Client: What surface does this nanobody cover on its target, an archaeal acylphosphatase-like domain-containing protein?

Target sequence: MRKAVKIQITGPIQPLFFKRFIKDKADKLNIRGFIREIPTATTDKKIEIFIEGDEPDVNAMAEICKIGPSQSNMRKIEEKTETFQNFRDFKILNN

Starting binder: DVQLVESGGGLVQPGGSLRLSCAASGFTSSIFAMGWFRQAPGKEREFIGAIFPIKGFAFYAVSVKGRFTISRDNSKNTLYLQMNSLRPEDTAVYYCAALERPSTGGEIKWDYWGQGTLVTVSS

The two are predicted to dock like this:
Amino acid sequence: MRKAVKIQITGPIQPLFFKRFIKDKADKLNIRGFIREIPTATTDKKIEIFIEGDEPDVNAMAEICKIGPSQSNMRKIEEKTETFQNFRDFKILNN
Amino acid sequence: DVQLVESGGGLVQPGGSLRLSCAASGFTSSIFAMGWFRQAPGKEREFIGAIFPIKGFAFYAVSVKGRFTISRDNSKNTLYLQMNSLRPEDTAVYYCAALERPSTGGEIKWDYWGQGTLVTVSS
Repeated sequence: MRKAVKIQITGPIQPLFFKRFIKDKADKLNIRGFIREIPTATTDKKIEIFIEGDEPDVNAMAEICKIGPSQSNMRKIEEKTETFQNFRDFKILNN
Repeated sequence: DVQLVESGGGLVQPGGSLRLSCAASGFTSSIFAMGWFRQAPGKEREFIGAIFPIKGFAFYAVSVKGRFTISRDNSKNTLYLQMNSLRPEDTAVYYCAALERPSTGGEIKWDYWGQGTLVTVSS
């Protein structure tokens, strides 16, 4: 079964390192989609992640996104089921 | 009746190695994820790494990447943490944890925890 989700993470994040960590794991799990930083007016950062693929792989990737490269109890995480977009790979977007 | 029991902790010199075990029992279905955590005195519990048994995929916190390896022995239902190049800052109580199903919502709540095993890295 195929699955697509969007995850938004707000909080104390090192954006460049976080994006590279997620990109590396997505590639290793054959996950497609994107990750990008959403501009904020505060010192907290906001990251948007879209992942799609086979449901077991997306479930694992979603947990990896929520845990991150180092734990933080200060992050706000939102997860939403989404429509498949048929990305060909996983990309870091700089917009 | 789900139990996670860690073992293998002890005293080790800097630069040394140690292998921790987590014996898991009482599960009625497949485990979605298993992980290792540690807690040093006066610090918050820190995530070390996790493995997803179905895929055999493991990942690690940056603090231990390249030094620690997670593996699993399906025949014994045992999770391992191989710790190499140990440093004094690795001194902590190490905990095994398990997640039966994918987390829902925005917070990960590991379902089961072991009692912990102490690792001391000292000259």

Consultant: A mostly helical face, where target Leu29, Ile64 and Ile67 lie among charged side chains, bordered by a loop and a strand. Numbering is sequential along each chain, not by an antibody scheme. All structures and outcomes here are computed, not measured.

Client: Binder Phe32 in CDR1 rests on target Asn59 and Glu63, and binder Ile108 in CDR3 on target Lys66 and Ile67. Summarise the consequence of Phe32→Glu with Ile108→Val.

Consultant: Greatly reduced predicted binding, with no reliable pose. Glutamate may repel target Glu63, but this variant cannot separate the substitutions.

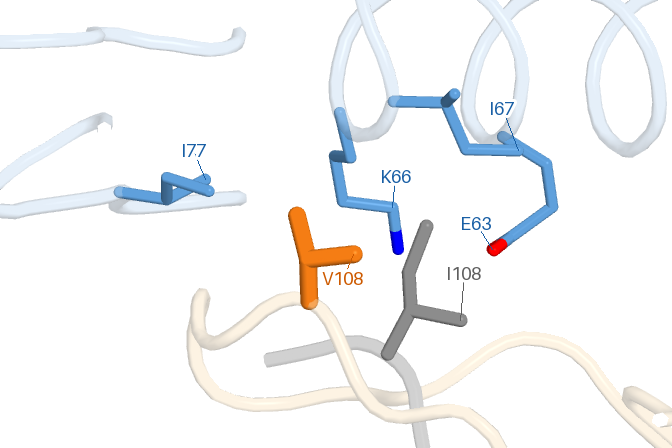
Ile108→Val, with the old side chain gray, the new one orange, and target Glu63, Lys66, Ile67 and Ile77 blue. Here and below, any dashes link polar atoms that lie close in one sampled model; the text goes by what most predictions agree on, which may be fewer bonds.

Client: Binder Pro102 in CDR3 touches target Asn59. Would dropping Phe32→Glu with Pro102→Val from the panel mean missing a better candidate?

Consultant: No, drop it; predicted binding falls sharply and the placement is uncertain. Glu32 is again suspect, though losing proline's rigidity could also matter.

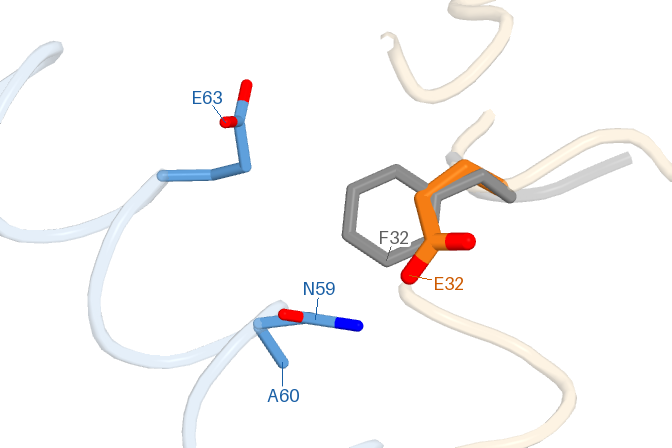
Phe32→Glu overlaid on the baseline pose, near target Asn59, Ala60 and Glu63.

Client: Gain, loss or no change from Phe32→Tyr with Ile108→Val, at those same contacts?

Consultant: A predicted loss. Tyr32 hydrogen-bonds to the backbone of target Asn59 and Ala60, and Val108 keeps isoleucine's partners, but binder Gly105 loses its backbone hydrogen bond to target Lys66. New hydrogen bonds need not bring a net benefit.

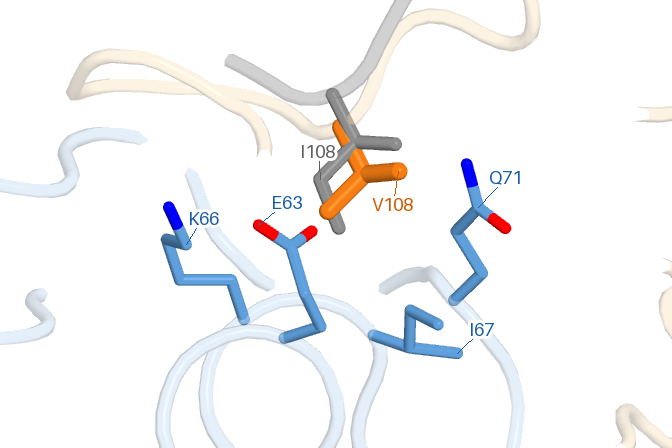
Ile108→Val beside target Glu63, Lys66, Ile67 and Gln71.

Client: Binder Phe57 in CDR2 lies against target Lys28, Leu29 and Ile64. Should we expect improvement from Phe57→Leu, plus Pro102→Gln beside target Asn59?

Consultant: No, expect a steep decline, without a dependable pose. The aromatic ring, the proline or both may be needed to seat the loops.

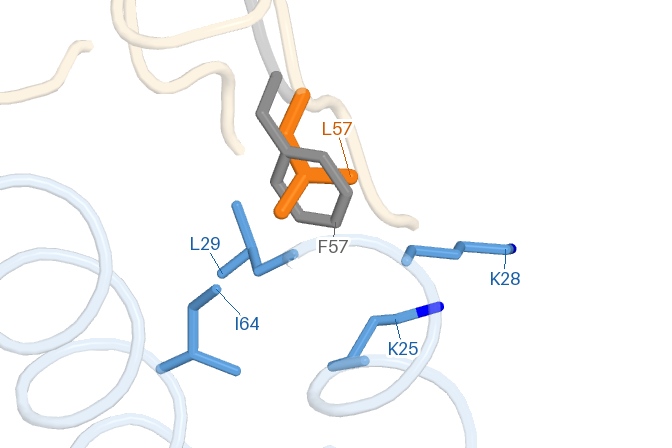
Phe57→Leu near target Lys25, Lys28, Leu29 and Ile64.

Client: In CDR2, Phe52 covers target Ala60, Glu63 and Ile64, while Lys55 forms a salt bridge with target Asp57. What follows from Phe52→Met with Lys55→Phe?

Consultant: Much weaker modelled binding. Met52 keeps target Ala60 and Ile64 but misses Glu63, and Phe55 trades the salt bridge for contact with target Ala60. Binder Ser103 also loses its backbone bond to target Lys66. Lost charge pairing and poorer packing could both contribute.

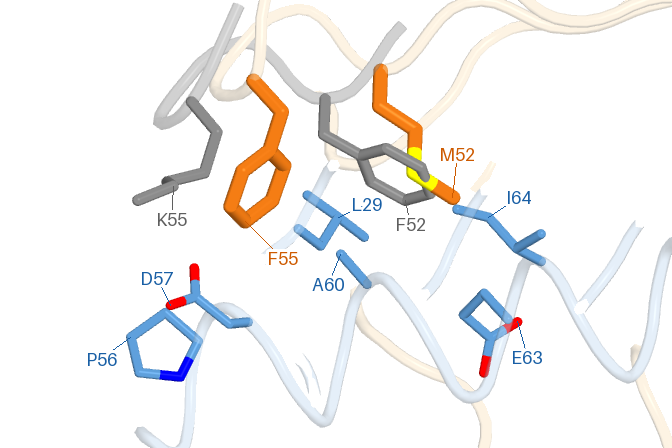
Phe52→Met and Lys55→Phe near target Asp57, Ala60, Glu63 and Ile64.

Client: Binder Phe59 in CDR2 sits among target Phe21, Lys25, Ile64 and Ile67. I'm tempted to omit Phe59→Arg. Would I miss anything?

Consultant: No; computed binding is far worse, with no trustworthy placement. This largely hydrophobic patch probably suits a ring much better than a charge.

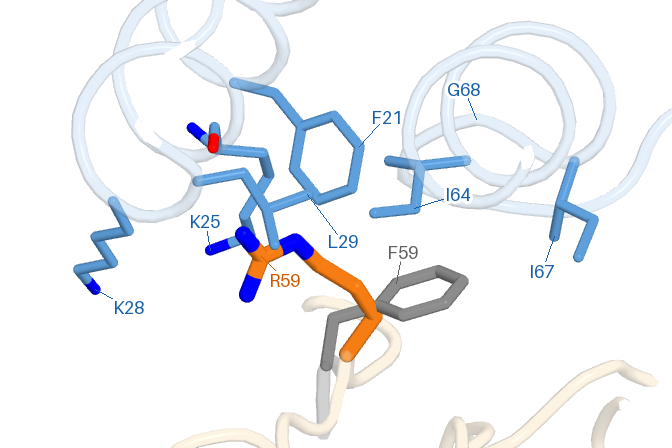
Phe59→Arg overlaid on the baseline pose, among target Phe21, Lys25, Ile64 and Ile67.

Client: Gain, loss or no change from Ile108→Val alone, over target Lys66 and Ile67?

Consultant: A predicted gain, making this the baseline. Val108 keeps both contacts and adds target Glu63, while binder Phe57 reaches target Lys25. The smaller side chain may let the surfaces settle together. It also points to the position 32 substitutions as the trouble in the earlier Val108 pairs.

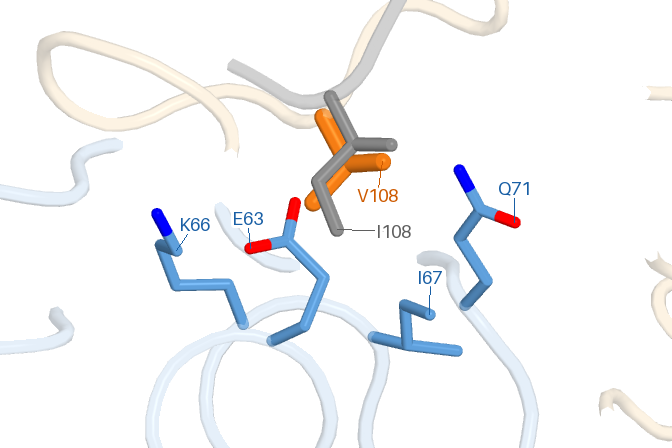
Ile108→Val with target Glu63, Lys66, Ile67 and Gln71.

Client: Binder Trp110 in CDR3 only grazes target Ile67. If we introduce Trp110→Phe, should the binder improve?

Consultant: No, expect no meaningful change, so tryptophan stays. Phenylalanine makes the same glancing contact, which may explain why ring size matters little.

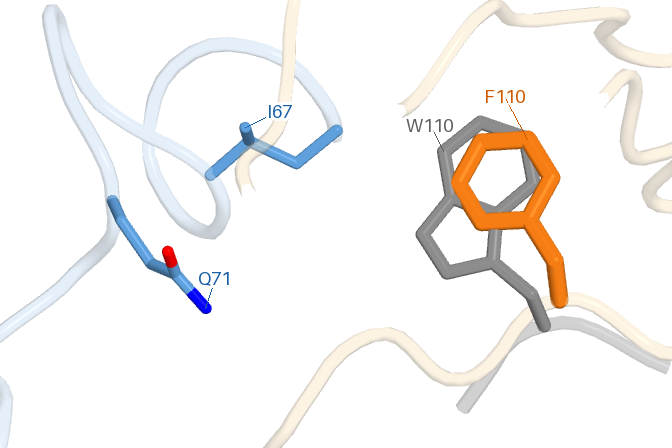
Trp110→Phe beside target Ile67 and Gln71.

Client: Summarise Phe59→Glu, in the patch around target Ile64, combined with Trp110→Ser at the edge of target Ile67.

Consultant: Predicted binding is greatly reduced, and no clear pose emerges. As with arginine, burying a charge at binder position 59 is a plausible cause, although Ser110 may contribute.

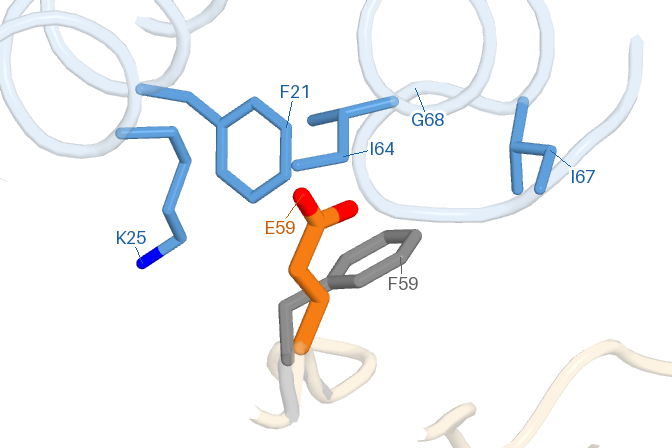
Phe59→Glu overlaid on the baseline pose, among target Phe21, Lys25, Ile64 and Ile67.

Client: Binder Pro102 meets target Asn59, and binder Gly106 brushes target Lys66 and Ile77. Would skipping Pro102→Asn with Gly106→Gln cost us anything?

Consultant: No, skip it; modelled binding drops steeply, leaving the pose unresolved. Proline restricts a backbone and glycine permits unusual turns, so either substitution could distort CDR3.

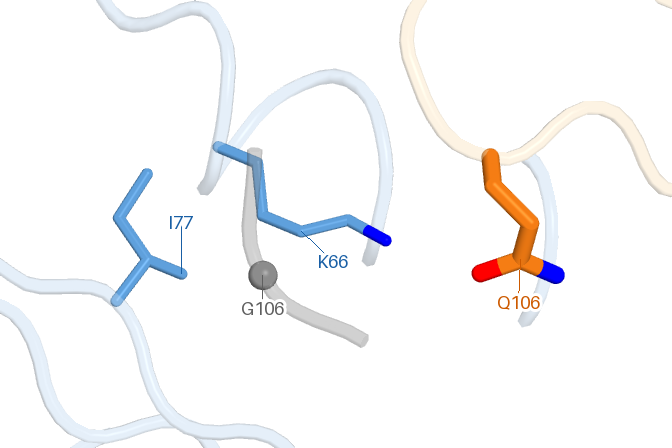
Gly106→Gln overlaid on the baseline pose, near target Lys66 and Ile77.

Client: Neither Met34 in CDR1 nor Glu107 in CDR3 touches the target consistently. Gain, loss or no change from Met34→Glu with Glu107→Ile?

Consultant: A computed gain, and both join the baseline. Ile107 nestles against target Met74 and Ile77, and binder Gly106 forms a backbone-to-backbone hydrogen bond with that Ile77. Binder Trp110 settles on target Ile67, though Val108 leaves target Glu63. A hydrophobic, strand-favoring residue plausibly fastens CDR3 to the target's strand. Glu34 makes no consistent contact, but an indirect contribution remains possible.

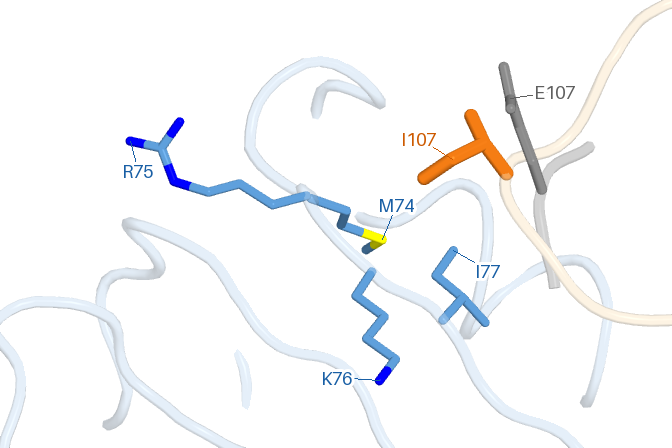
Glu107→Ile beside target Met74, Arg75, Lys76 and Ile77.

Client: Binder Phe57 now spans target Lys25, Lys28, Leu29 and Ile64, and binder Val108 covers target Lys66 and Ile67. Should we expect Phe57→Ile with Val108→Ala to help?

Consultant: No, expect a large decline. Ile57 retains only target Leu29, Ala108 scarcely reaches the surface, and binder Gly106 loses its bond to the strand. The smaller side chains probably leave the interface underfilled.

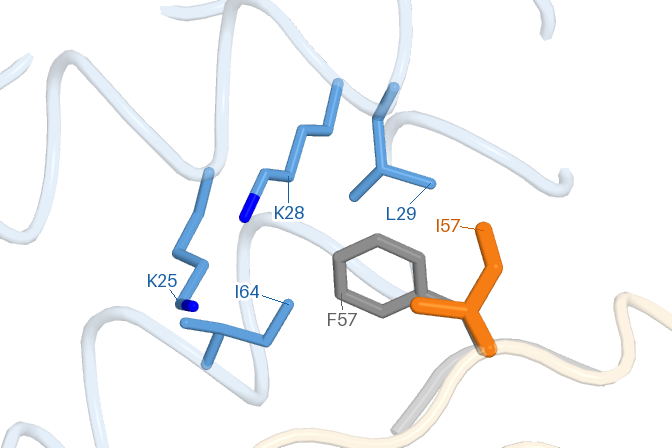
Phe57→Ile near target Lys25, Lys28, Leu29 and Ile64.

Client: With binder Pro102 on target Asn59 and binder Ile107 on target Met74 and Ile77, what is the consequence of Pro102→Asn plus Ile107→Met?

Consultant: Much weaker predicted binding, with no convincing pose. Every variant replacing Pro102 has fared this way, suggesting it shapes the loop, but each carries a second substitution.

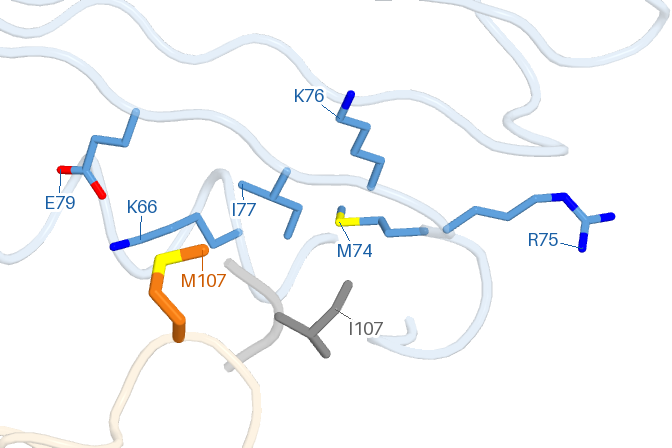
Ile107→Met overlaid on the baseline pose, near target Met74, Arg75, Lys76 and Ile77.

Client: Ala33 in CDR1 and Ile54 in CDR2 lack persistent target contacts. If I drop Ala33→Leu with Ile54→Ser, do I miss a better candidate?

Consultant: Yes, keep it; predicted binding improves, and both enter the baseline. Leu33 lightly touches target Glu63 and Ile67, while Ser54 has no regular partner. Binder Lys55 gains target Ala60, and binder Lys65 no longer sits near the like-charged target Lys25, although binder Phe59 loses target Phe21. A subtle repositioning may help, but the contacts offer no clear explanation.

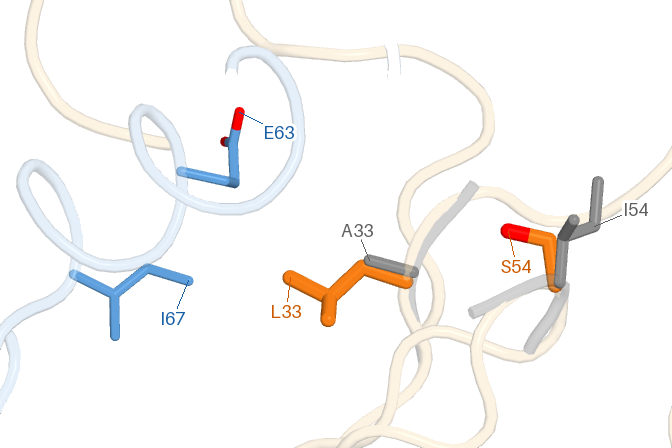
Ala33→Leu and Ile54→Ser, with target Glu63 and Ile67.

Client: Binder Ser103 hydrogen-bonds to target Glu63 and Lys66. Binder Val108 rests on target Lys66 and Ile67, with a backbone bond to target Gln71. Gain, loss or no change from Ser103→Asn with Val108→His?

Consultant: A modelled loss. Asn103 preserves serine's bonds, and His108 keeps the packing while hydrogen-bonding to target Glu63 and Gln71. Those contacts don't explain the decline; burying a larger, polar ring may carry a cost.

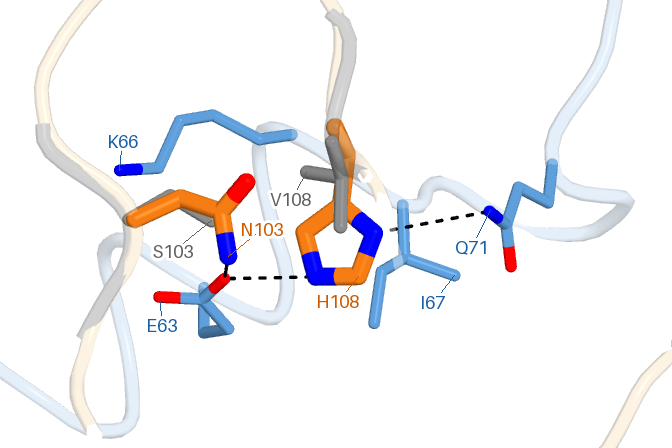
Ser103→Asn and Val108→His near target Glu63, Lys66, Ile67 and Gln71.

Client: Binder Phe59 contacts target Lys25, Ile64 and Ile67, and binder Ser103 holds target Glu63 and Lys66. If we introduce Phe59→Gly with Ser103→Gly, should we expect improvement?

Consultant: No, expect a severe decline and no reliable pose. Removing both side chains probably leaves a cavity, sacrifices a hydrogen bond and loosens the backbone.

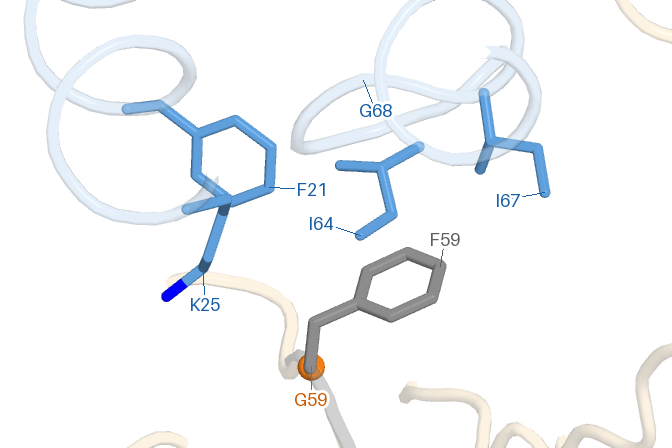
Phe59→Gly overlaid on the baseline pose, among target Phe21, Lys25, Ile64 and Ile67.

Client: Which design comes out best overall?

Consultant: The one carrying Ala33→Leu, Met34→Glu, Ile54→Ser, Glu107→Ile and Ile108→Val. It is predicted to bind far better than the start, with a confidently modelled interface.

Its sequence: DVQLVESGGGLVQPGGSLRLSCAASGFTSSIFLEGWFRQAPGKEREFIGAIFPSKGFAFYAVSVKGRFTISRDNSKNTLYLQMNSLRPEDTAVYYCAALERPSTGGIVKWDYWGQGTLVTVSS

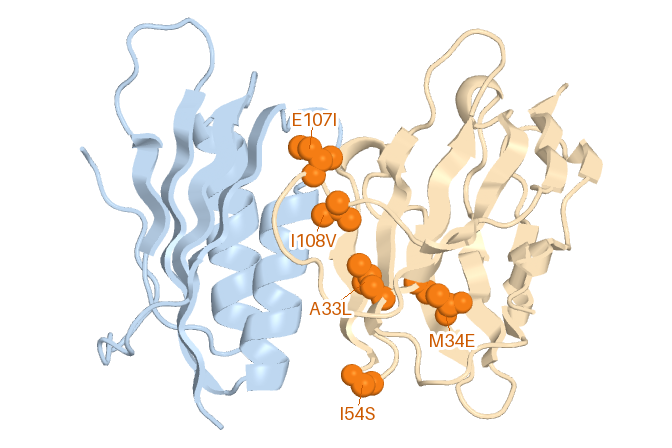
The final complex, target pale blue and binder pale orange, with side chains that differ from the start as orange spheres.

Client: So what does this target want from a binder?

Consultant: The predictions favor phenylalanines at binder positions 32, 52, 57 and 59, spread over the helical face around target Glu63, Ile64 and Ile67. The evidence is most direct for Phe59. Polar partners complete that cover: binder Lys55 pairs with target Asp57, and binder Ser103 with target Glu63 and Lys66.

In CDR3, they favor keeping Pro102 and Gly106, with hydrophobic Ile107 against the target's strand and compact Val108 over target Lys66 and Ile67. Binder position 110 accepts tryptophan or phenylalanine in the one comparison available.

They disfavor charges at binder positions 32 and 59, and combinations that shrink the central rings, remove the salt bridge or replace the proline. Extra side-chain hydrogen bonds are no assurance of better predicted binding; close hydrophobic fit seems the better guide.